Mutating a nanobody against a bacterial Panacea domain protein

The target is the bacterial Antitoxin SocA-like Panacea domain-containing protein, represented by this sequence: MALSKYEYSMELLAAMACKTIAEQKKIPQIKAFDSFIKSKTANMLFDERTAFWCNGPDYIADEYNREMESRVR

The starting nanobody, numbered sequentially and not by an antibody scheme, is: QVQLVESGGGLVQAGGSLRLSCAASGRTSSTRYYGWFRRAPGKEREFVATILGRVGYPFYTDSVKGRFTISRDHAKNTVSLQMNSLRPEDTAVYYCAAATRLLTGLEAKDFDYWGQGTRVTVSA

Every structure and binding outcome here is a computed prediction, and none has been measured.

The first variant, p.Phe59Ser in CDR2, is a poorer predicted binder than the starting design. The nanobody's Phe59 rests against target Gln29, Ile30 and Phe33, whereas with serine the complex cannot be modelled reliably. A small polar side chain probably cannot cover this largely hydrophobic patch. The starting design remains the current lead.

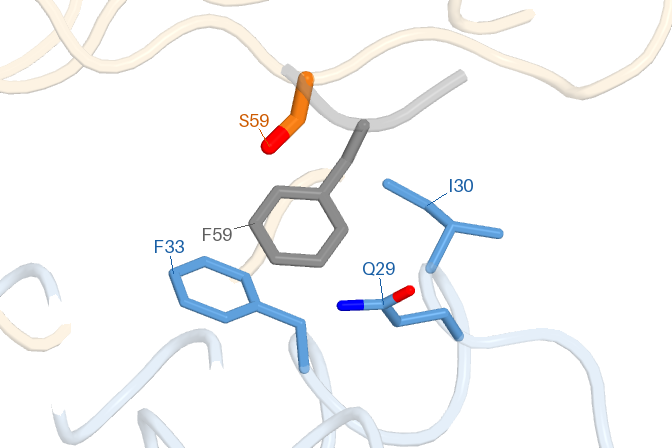
The p.Phe59Ser site, with the old side chain in gray, the new one in orange, and target Gln29, Ile30 and Phe33 in blue. Each close-up shows one of several predicted models, with close polar atoms joined by dashes; the discussion ignores those that don't recur across predictions.

Combining p.Arg54Ala and p.Tyr57Phe in CDR2 with p.Leu103Thr in CDR3 is predicted to be tolerated. Ala54 loses the arginine's contact with target Leu3, but still meets Tyr8 and hydrogen-bonds through its backbone to Glu11, and now to Tyr8 too. Phe57 stays against target Ala15 without the hydroxyl that bonded to Gln29. Thr103 retains the leucine's contact with target Asn43, though not with Ile37 or Ala42. The lost contacts seem dispensable or compensated, but with no gain the mutations are not kept.

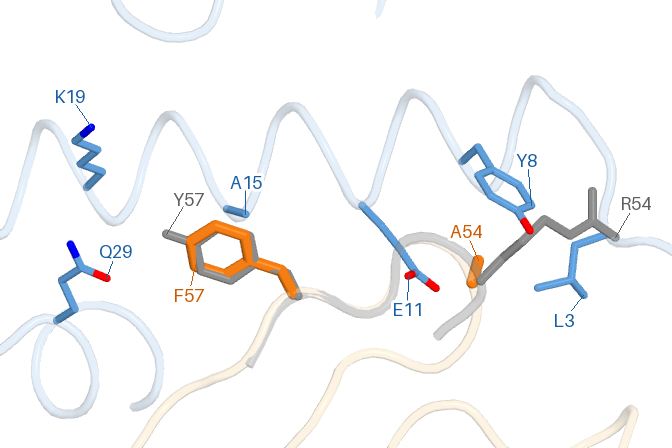
Mutations p.Arg54Ala and p.Tyr57Phe, with target Leu3, Tyr8, Glu11, Ala15 and Gln29.

With p.Phe59Leu, the nanobody is predicted to bind more weakly. The ring that lay against target Gln29, Ile30 and Phe33 is gone, and no dependable binding arrangement emerges. Since leucine is also hydrophobic, the patch seems to need the size or flat shape of phenylalanine as well. Phe59 stays.

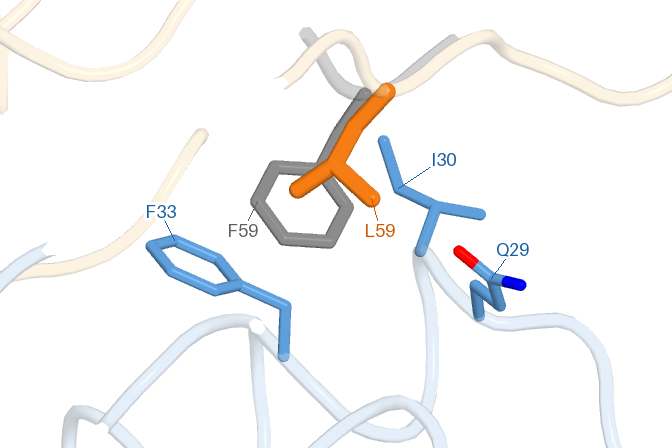
Mutation p.Phe59Leu beside target Gln29, Ile30 and Phe33.

A variant carrying p.Val55Leu in CDR2 and p.Leu102Ile and p.Thr104Phe in CDR3 is a poorer predicted binder. In the current lead, Val55 sits among target Tyr8, Glu11 and Leu12, Leu102 meets target Phe46, and Thr104 grazes target Ile37 and Lys38. The variant's placement is uncertain. Added bulk or altered branching may spoil the fit, but no single mutation can be blamed, and all are dropped.

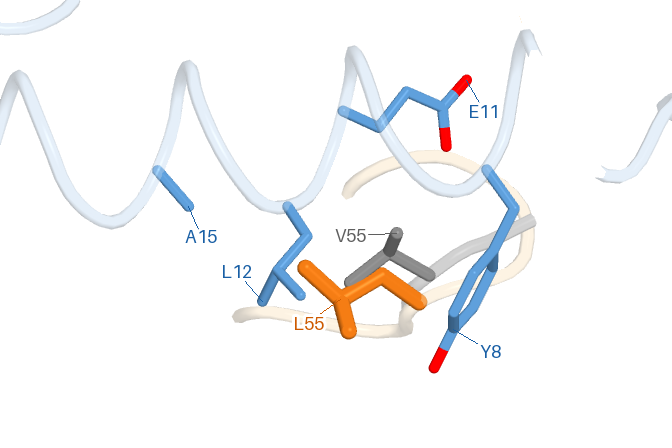
Mutation p.Val55Leu among target Tyr8, Glu11, Leu12 and Ala15.

In CDR1, p.Ser29Gln leaves predicted binding about the same. Ser29 has no consistent partner, and the longer glutamine only brushes target Ala2. Exchanging polar residues at the edge of the interface appears to matter little, and the current lead is unchanged.

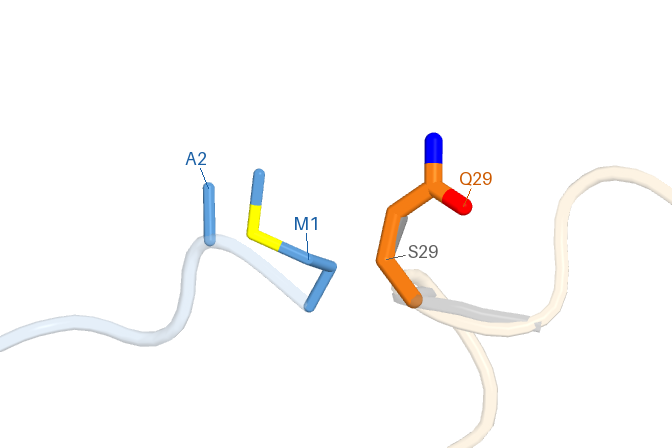
Mutation p.Ser29Gln with target Met1 and Ala2.

The CDR3 mutation p.Leu103Asn is predicted to be advantageous. Leucine lies against target Ile37, Ala42 and Asn43, and asparagine replaces that packing with a hydrogen bond to Asn43. The two side chains are similar in size, but an amide can both donate and accept hydrogen bonds, which plausibly makes it a better partner for the target's own amide. This variant becomes the current lead.

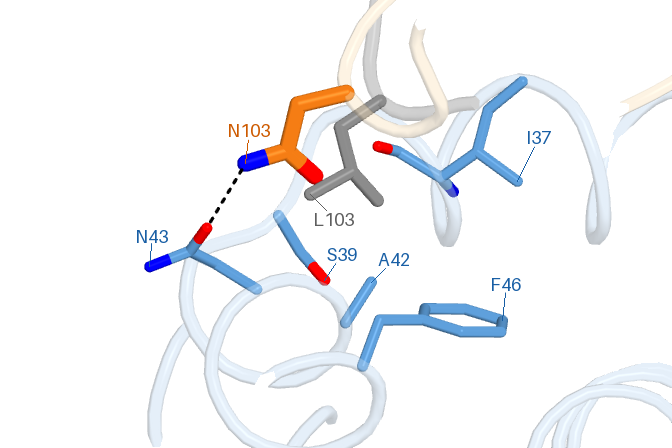
Mutation p.Leu103Asn near target Ile37, Ser39, Ala42 and Asn43.

At the neighboring position, p.Thr104Ala gives a poorer predicted binder. Both threonine and alanine make only glancing contact with target Ile37 and Lys38, so the local contacts do not explain the result. Elsewhere, the nanobody's Arg54 stops packing against target Glu11, which suggests an indirect effect on how the loops sit. Thr104 is retained.

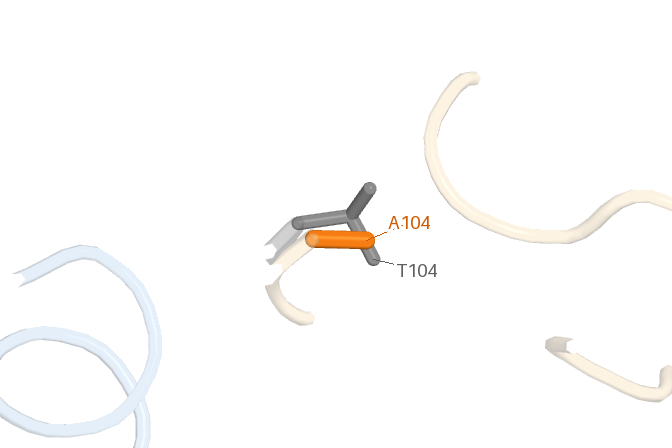
Mutation p.Thr104Ala, with no target residue near enough to be drawn.

Together, p.Thr50Met, p.Val55Lys and p.Leu102Ile are predicted to be severely damaging. In the current lead, Thr50 touches target Phe33, Val55 fits against target Tyr8, Glu11 and Leu12, and Leu102 meets target Phe46. The variant cannot be placed on the target with confidence. Methionine may crowd its site, lysine may bring charge into a partly hydrophobic one, and isoleucine may fit differently, but these effects cannot be separated. None is carried forward.

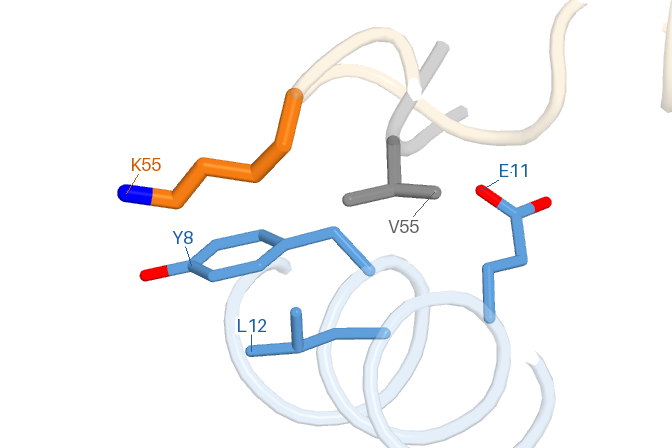
Mutation p.Val55Lys with target Tyr8, Glu11 and Leu12.

The variant p.Asn103Asp is predicted to bind more weakly than the current lead. The hydrogen bond to target Asn43 disappears, leaving aspartate in marginal contact with target Ile37 and Lys38. Aspartate has nearly the shape of asparagine, but its side chain is charged and cannot donate a hydrogen bond. The site therefore seems to prefer a neutral donor, and Asn103 stays.

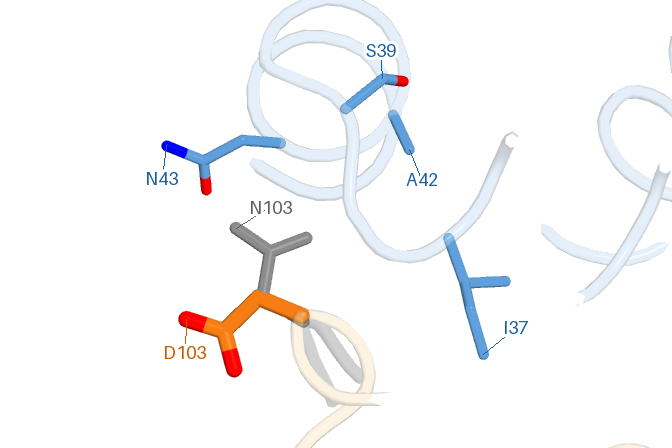
Mutation p.Asn103Asp near target Ile37, Ser39, Ala42 and Asn43.

Introducing p.Thr104Trp makes a much poorer predicted binder. Threonine only skims target Ile37 and Lys38, yet with tryptophan the model finds no convincing complex. The large indole may be incompatible with the bound shape of CDR3, so a lightly contacting position need not have room to spare. The mutation is discarded.

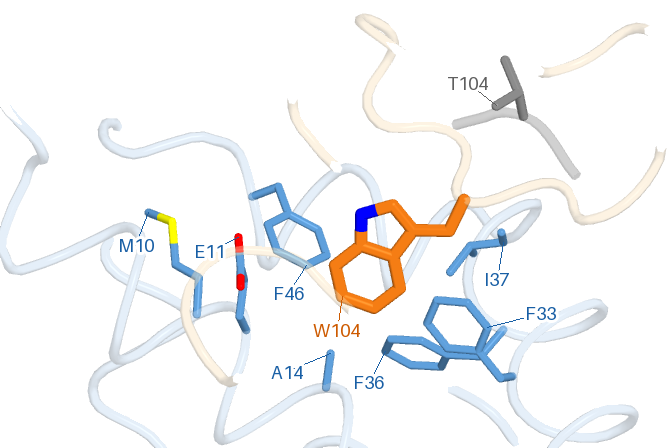
The p.Thr104Trp variant laid onto the earlier design's pose, with target Met10, Glu11, Ala14, Phe33, Phe36, Ile37 and Phe46.

With p.Arg32Tyr in CDR1, the nanobody is predicted to bind much more tightly. Arginine forms a salt bridge with target Glu7, whereas tyrosine settles against target Phe46. The nanobody's adjacent Tyr33 also gains packing against target Phe33 and Ile37, and its Asn103 gains a hydrogen bond to the backbone of target Lys38. Burying aromatic surface probably contributes more than the salt bridge, whose charges compete with water, and may seat the nearby residues better. This variant is the new current lead.

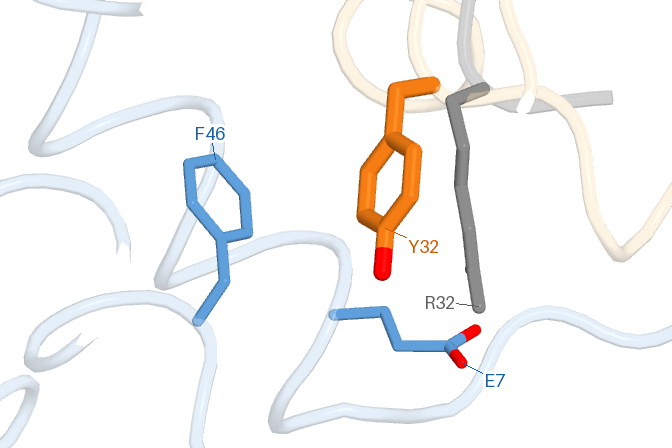
Mutation p.Arg32Tyr with target Glu7 and Phe46.

On this background, p.Thr104Val is predicted to be damaging. Valine grazes target Ile37 and Lys38 just as threonine does, but the nanobody's Tyr32 loses target Phe46, and its Asn103 loses the bond to the target's Lys38 backbone. Valine resembles threonine with a methyl in place of the hydroxyl, so that hydroxyl may help organize the loop. Threonine is again retained.

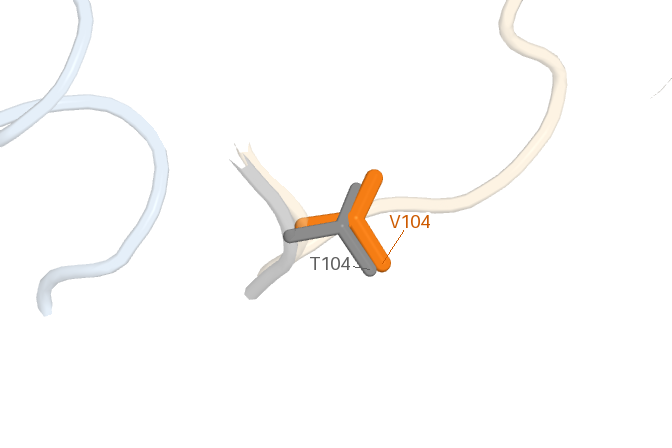
Mutation p.Thr104Val, with no target residue close enough to appear.

The combination of p.Gly53Ser in CDR2 with p.Leu106Ile and p.Ala108Glu in CDR3 yields a better predicted binder. Ser53 keeps the glycine's backbone hydrogen bond to target Glu11. Like leucine, Ile106 lies against target Ile30, Phe33 and Asp34 and bonds to Asp34 through its backbone. Neither residue at position 108 has a steady partner, and the nanobody's Asn103 loses a backbone-to-backbone hydrogen bond with target Ile37. These contacts do not account for the gain, and no one mutation can be credited. All three pass into the current lead.

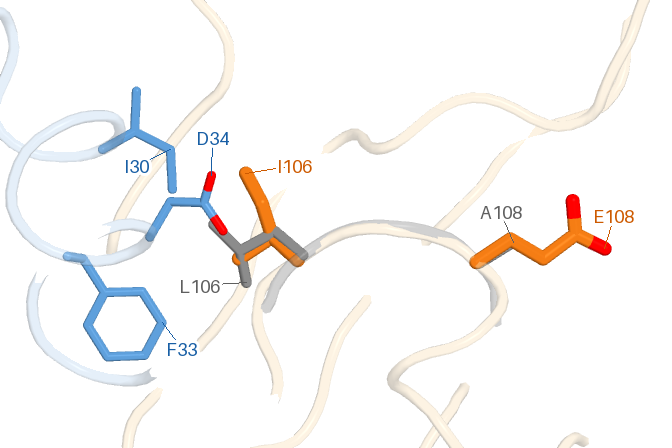
Mutations p.Leu106Ile and p.Ala108Glu, with target Ile30, Phe33 and Asp34.

Made again in this new setting, p.Phe59Leu is predicted to be severely damaging. Phe59 now reaches target Cys18 as well as Gln29, Ile30 and Phe33. Leucine keeps the others but misses Cys18, and the nanobody's Asn103 loses its hydrogen bond to target Asn43. The full ring probably both fills this patch and helps orient the whole nanobody, and it is kept.

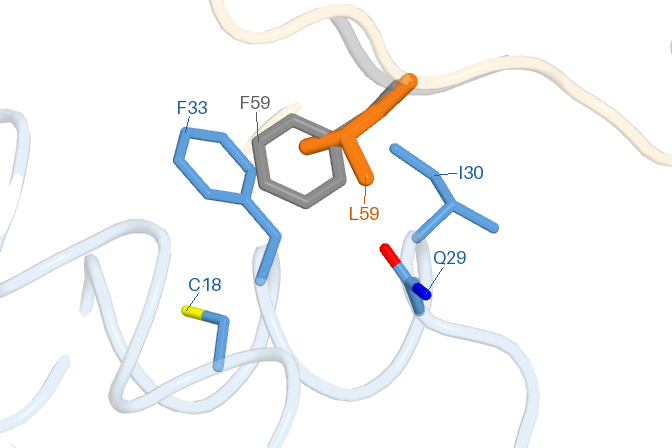
Mutation p.Phe59Leu beside target Cys18, Gln29, Ile30 and Phe33.

A variant with p.Thr28Arg, p.Tyr32Gln and p.Arg54Ser is predicted to bind more weakly. Position 28 in CDR1 makes no lasting contact before or after. Gln32 gives up the tyrosine's packing against target Phe46 and scarcely reaches Glu11. Ser54 still hydrogen-bonds to target Glu11, but lacks the arginine's salt bridges to Glu7 and Glu11 and its contact with Leu3. Losing the aromatic ring is a plausible cause, although this variant does not isolate it. The current lead stands.

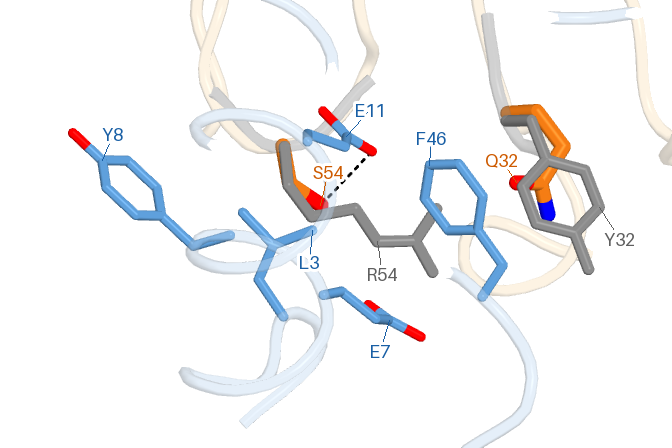
Mutations p.Arg54Ser and p.Tyr32Gln, with target Leu3, Glu7, Tyr8, Glu11 and Phe46.

In CDR3, p.Gly105Gln produces a far poorer predicted binder. Glycine lies just within reach of target Asp34, Ile37 and Lys38, and with glutamine there is no trustworthy model of the complex. The site may lack room for a side chain, or the loop may need backbone angles that glycine adopts most easily. Gly105 remains.

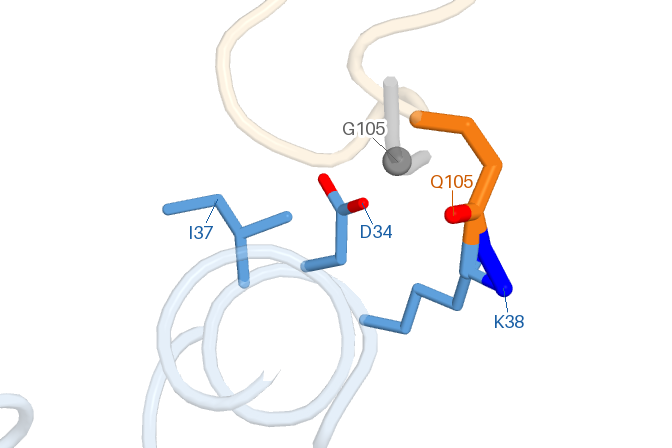
Mutation p.Gly105Gln near target Asp34, Ile37 and Lys38.

The CDR2 mutations p.Ser53Arg, p.Val55Tyr and p.Phe59Leu are together predicted to be highly damaging. Arg53 trades a backbone hydrogen bond to target Glu11 for a salt bridge with Glu7, Tyr55 keeps the valine's partners, and Leu59 again misses target Cys18. The nanobody's Glu107 pairs with target Lys38 but also approaches the like-charged Asp34. Contacts are lost from its Thr50 to target Phe33, from Arg54 to target Tyr8, and from Asn103 to the target's Ser39 backbone. New salt bridges apparently cannot offset this disruption. Since p.Phe59Leu alone has a large predicted cost, the part played by the others is unclear, and the set is dropped.

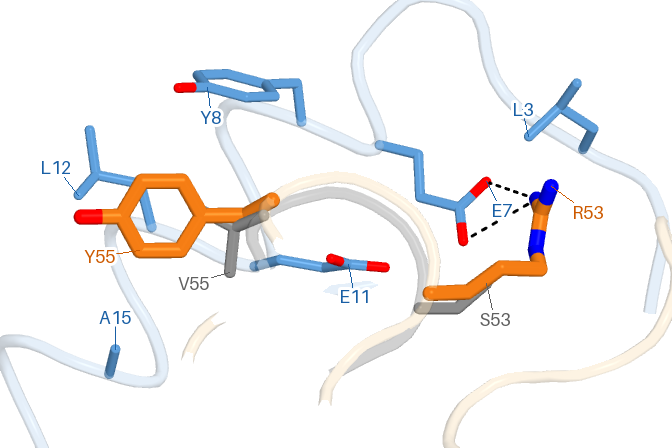
Mutations p.Val55Tyr and p.Ser53Arg, with target Glu7, Tyr8, Glu11 and Leu12.

On its own, p.Arg54Lys is predicted to be tolerated, with no clear gain or loss. Lysine preserves the salt bridge to target Glu7 and the backbone hydrogen bond to Glu11, while giving up the salt bridge to Glu11 and the packing against Leu3 and Tyr8. Those extra arginine contacts seem to add little, consistent with the earlier variant containing Ala54. The current lead keeps arginine.

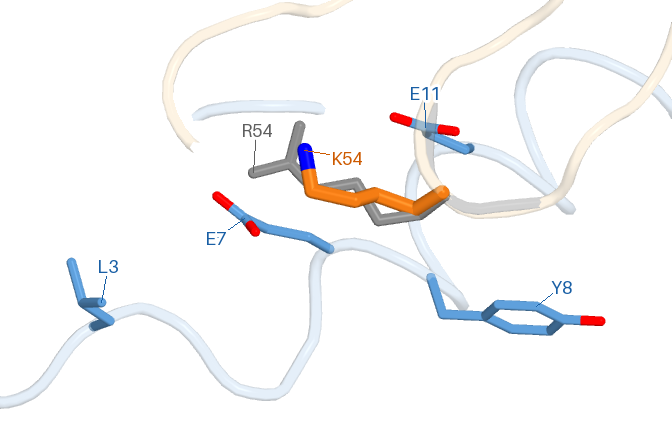
Mutation p.Arg54Lys with target Leu3, Glu7, Tyr8 and Glu11.

The CDR3 variant p.Glu107Gly is predicted to bind about as well as the current lead. Glutamate only brushes target Lys38, and glycine has no regular contact at all. Opposite charges that meet so loosely probably contribute little. The mutation is not adopted.

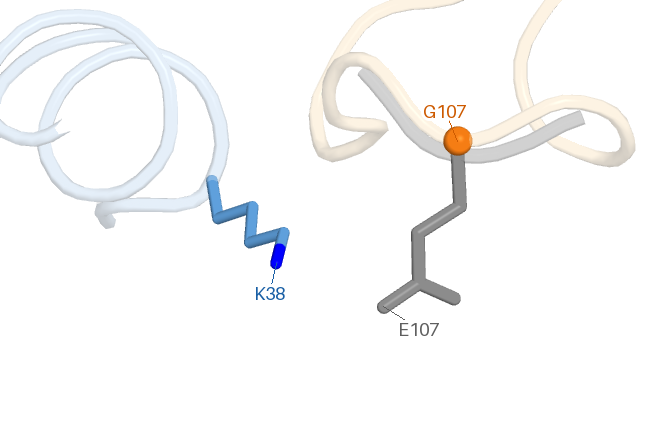
Mutation p.Glu107Gly near target Lys38.

The best design overall carries p.Arg32Tyr, p.Gly53Ser, p.Leu103Asn, p.Leu106Ile and p.Ala108Glu. It is a far better predicted binder than the starting nanobody, and its interface is modelled with confidence. Its sequence is: QVQLVESGGGLVQAGGSLRLSCAASGRTSSTYYYGWFRRAPGKEREFVATILSRVGYPFYTDSVKGRFTISRDHAKNTVSLQMNSLRPEDTAVYYCAAATRLNTGIEEKDFDYWGQGTRVTVSA

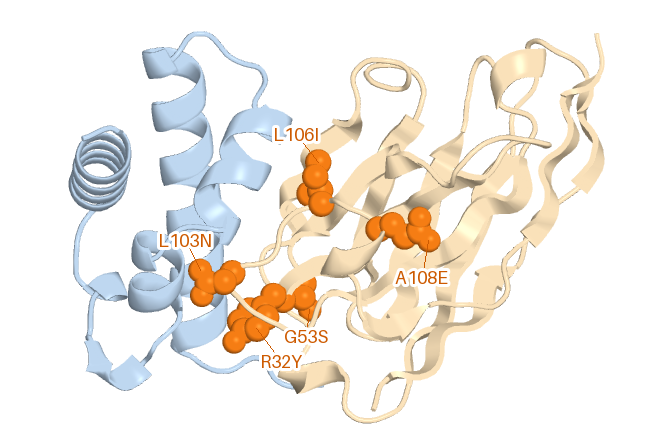
The whole final complex, with the target in pale blue, the nanobody in pale orange, and side chains that differ from the start as orange spheres.

The predictions favor a binder that covers the target's hydrophobic helical surface with well-fitting side chains. The clearest preferences are aromatic: Phe59 against target Cys18, Gln29, Ile30 and Phe33, and Tyr32 against target Phe46, which the binder's Leu102 also meets. The binder's Tyr33, Phe47, Thr50, Leu52 and Ile106 complete the cover over target Ile30, Phe33 and Ile37, although none is tested alone.

Among polar contacts, the predictions favor a neutral amide at binder position 103, bonding to target Asn43 and the backbone of Lys38 and Ser39. The backbone of binder residues 53 to 55 holds target Glu11, while the side chain at 54 has some freedom, as do those at the peripheral positions 29 and 107.

The predictions disfavor shrinking the binder's Phe59, placing aspartate at 103, and replacing Thr104 or Gly105, however lightly these two touch the target. Larger residues in place of Val55 also call for caution, though they appear only in combined variants. On this target, aromatic packing and well-placed hydrogen bonds are expected to do more for binding than additional salt bridges.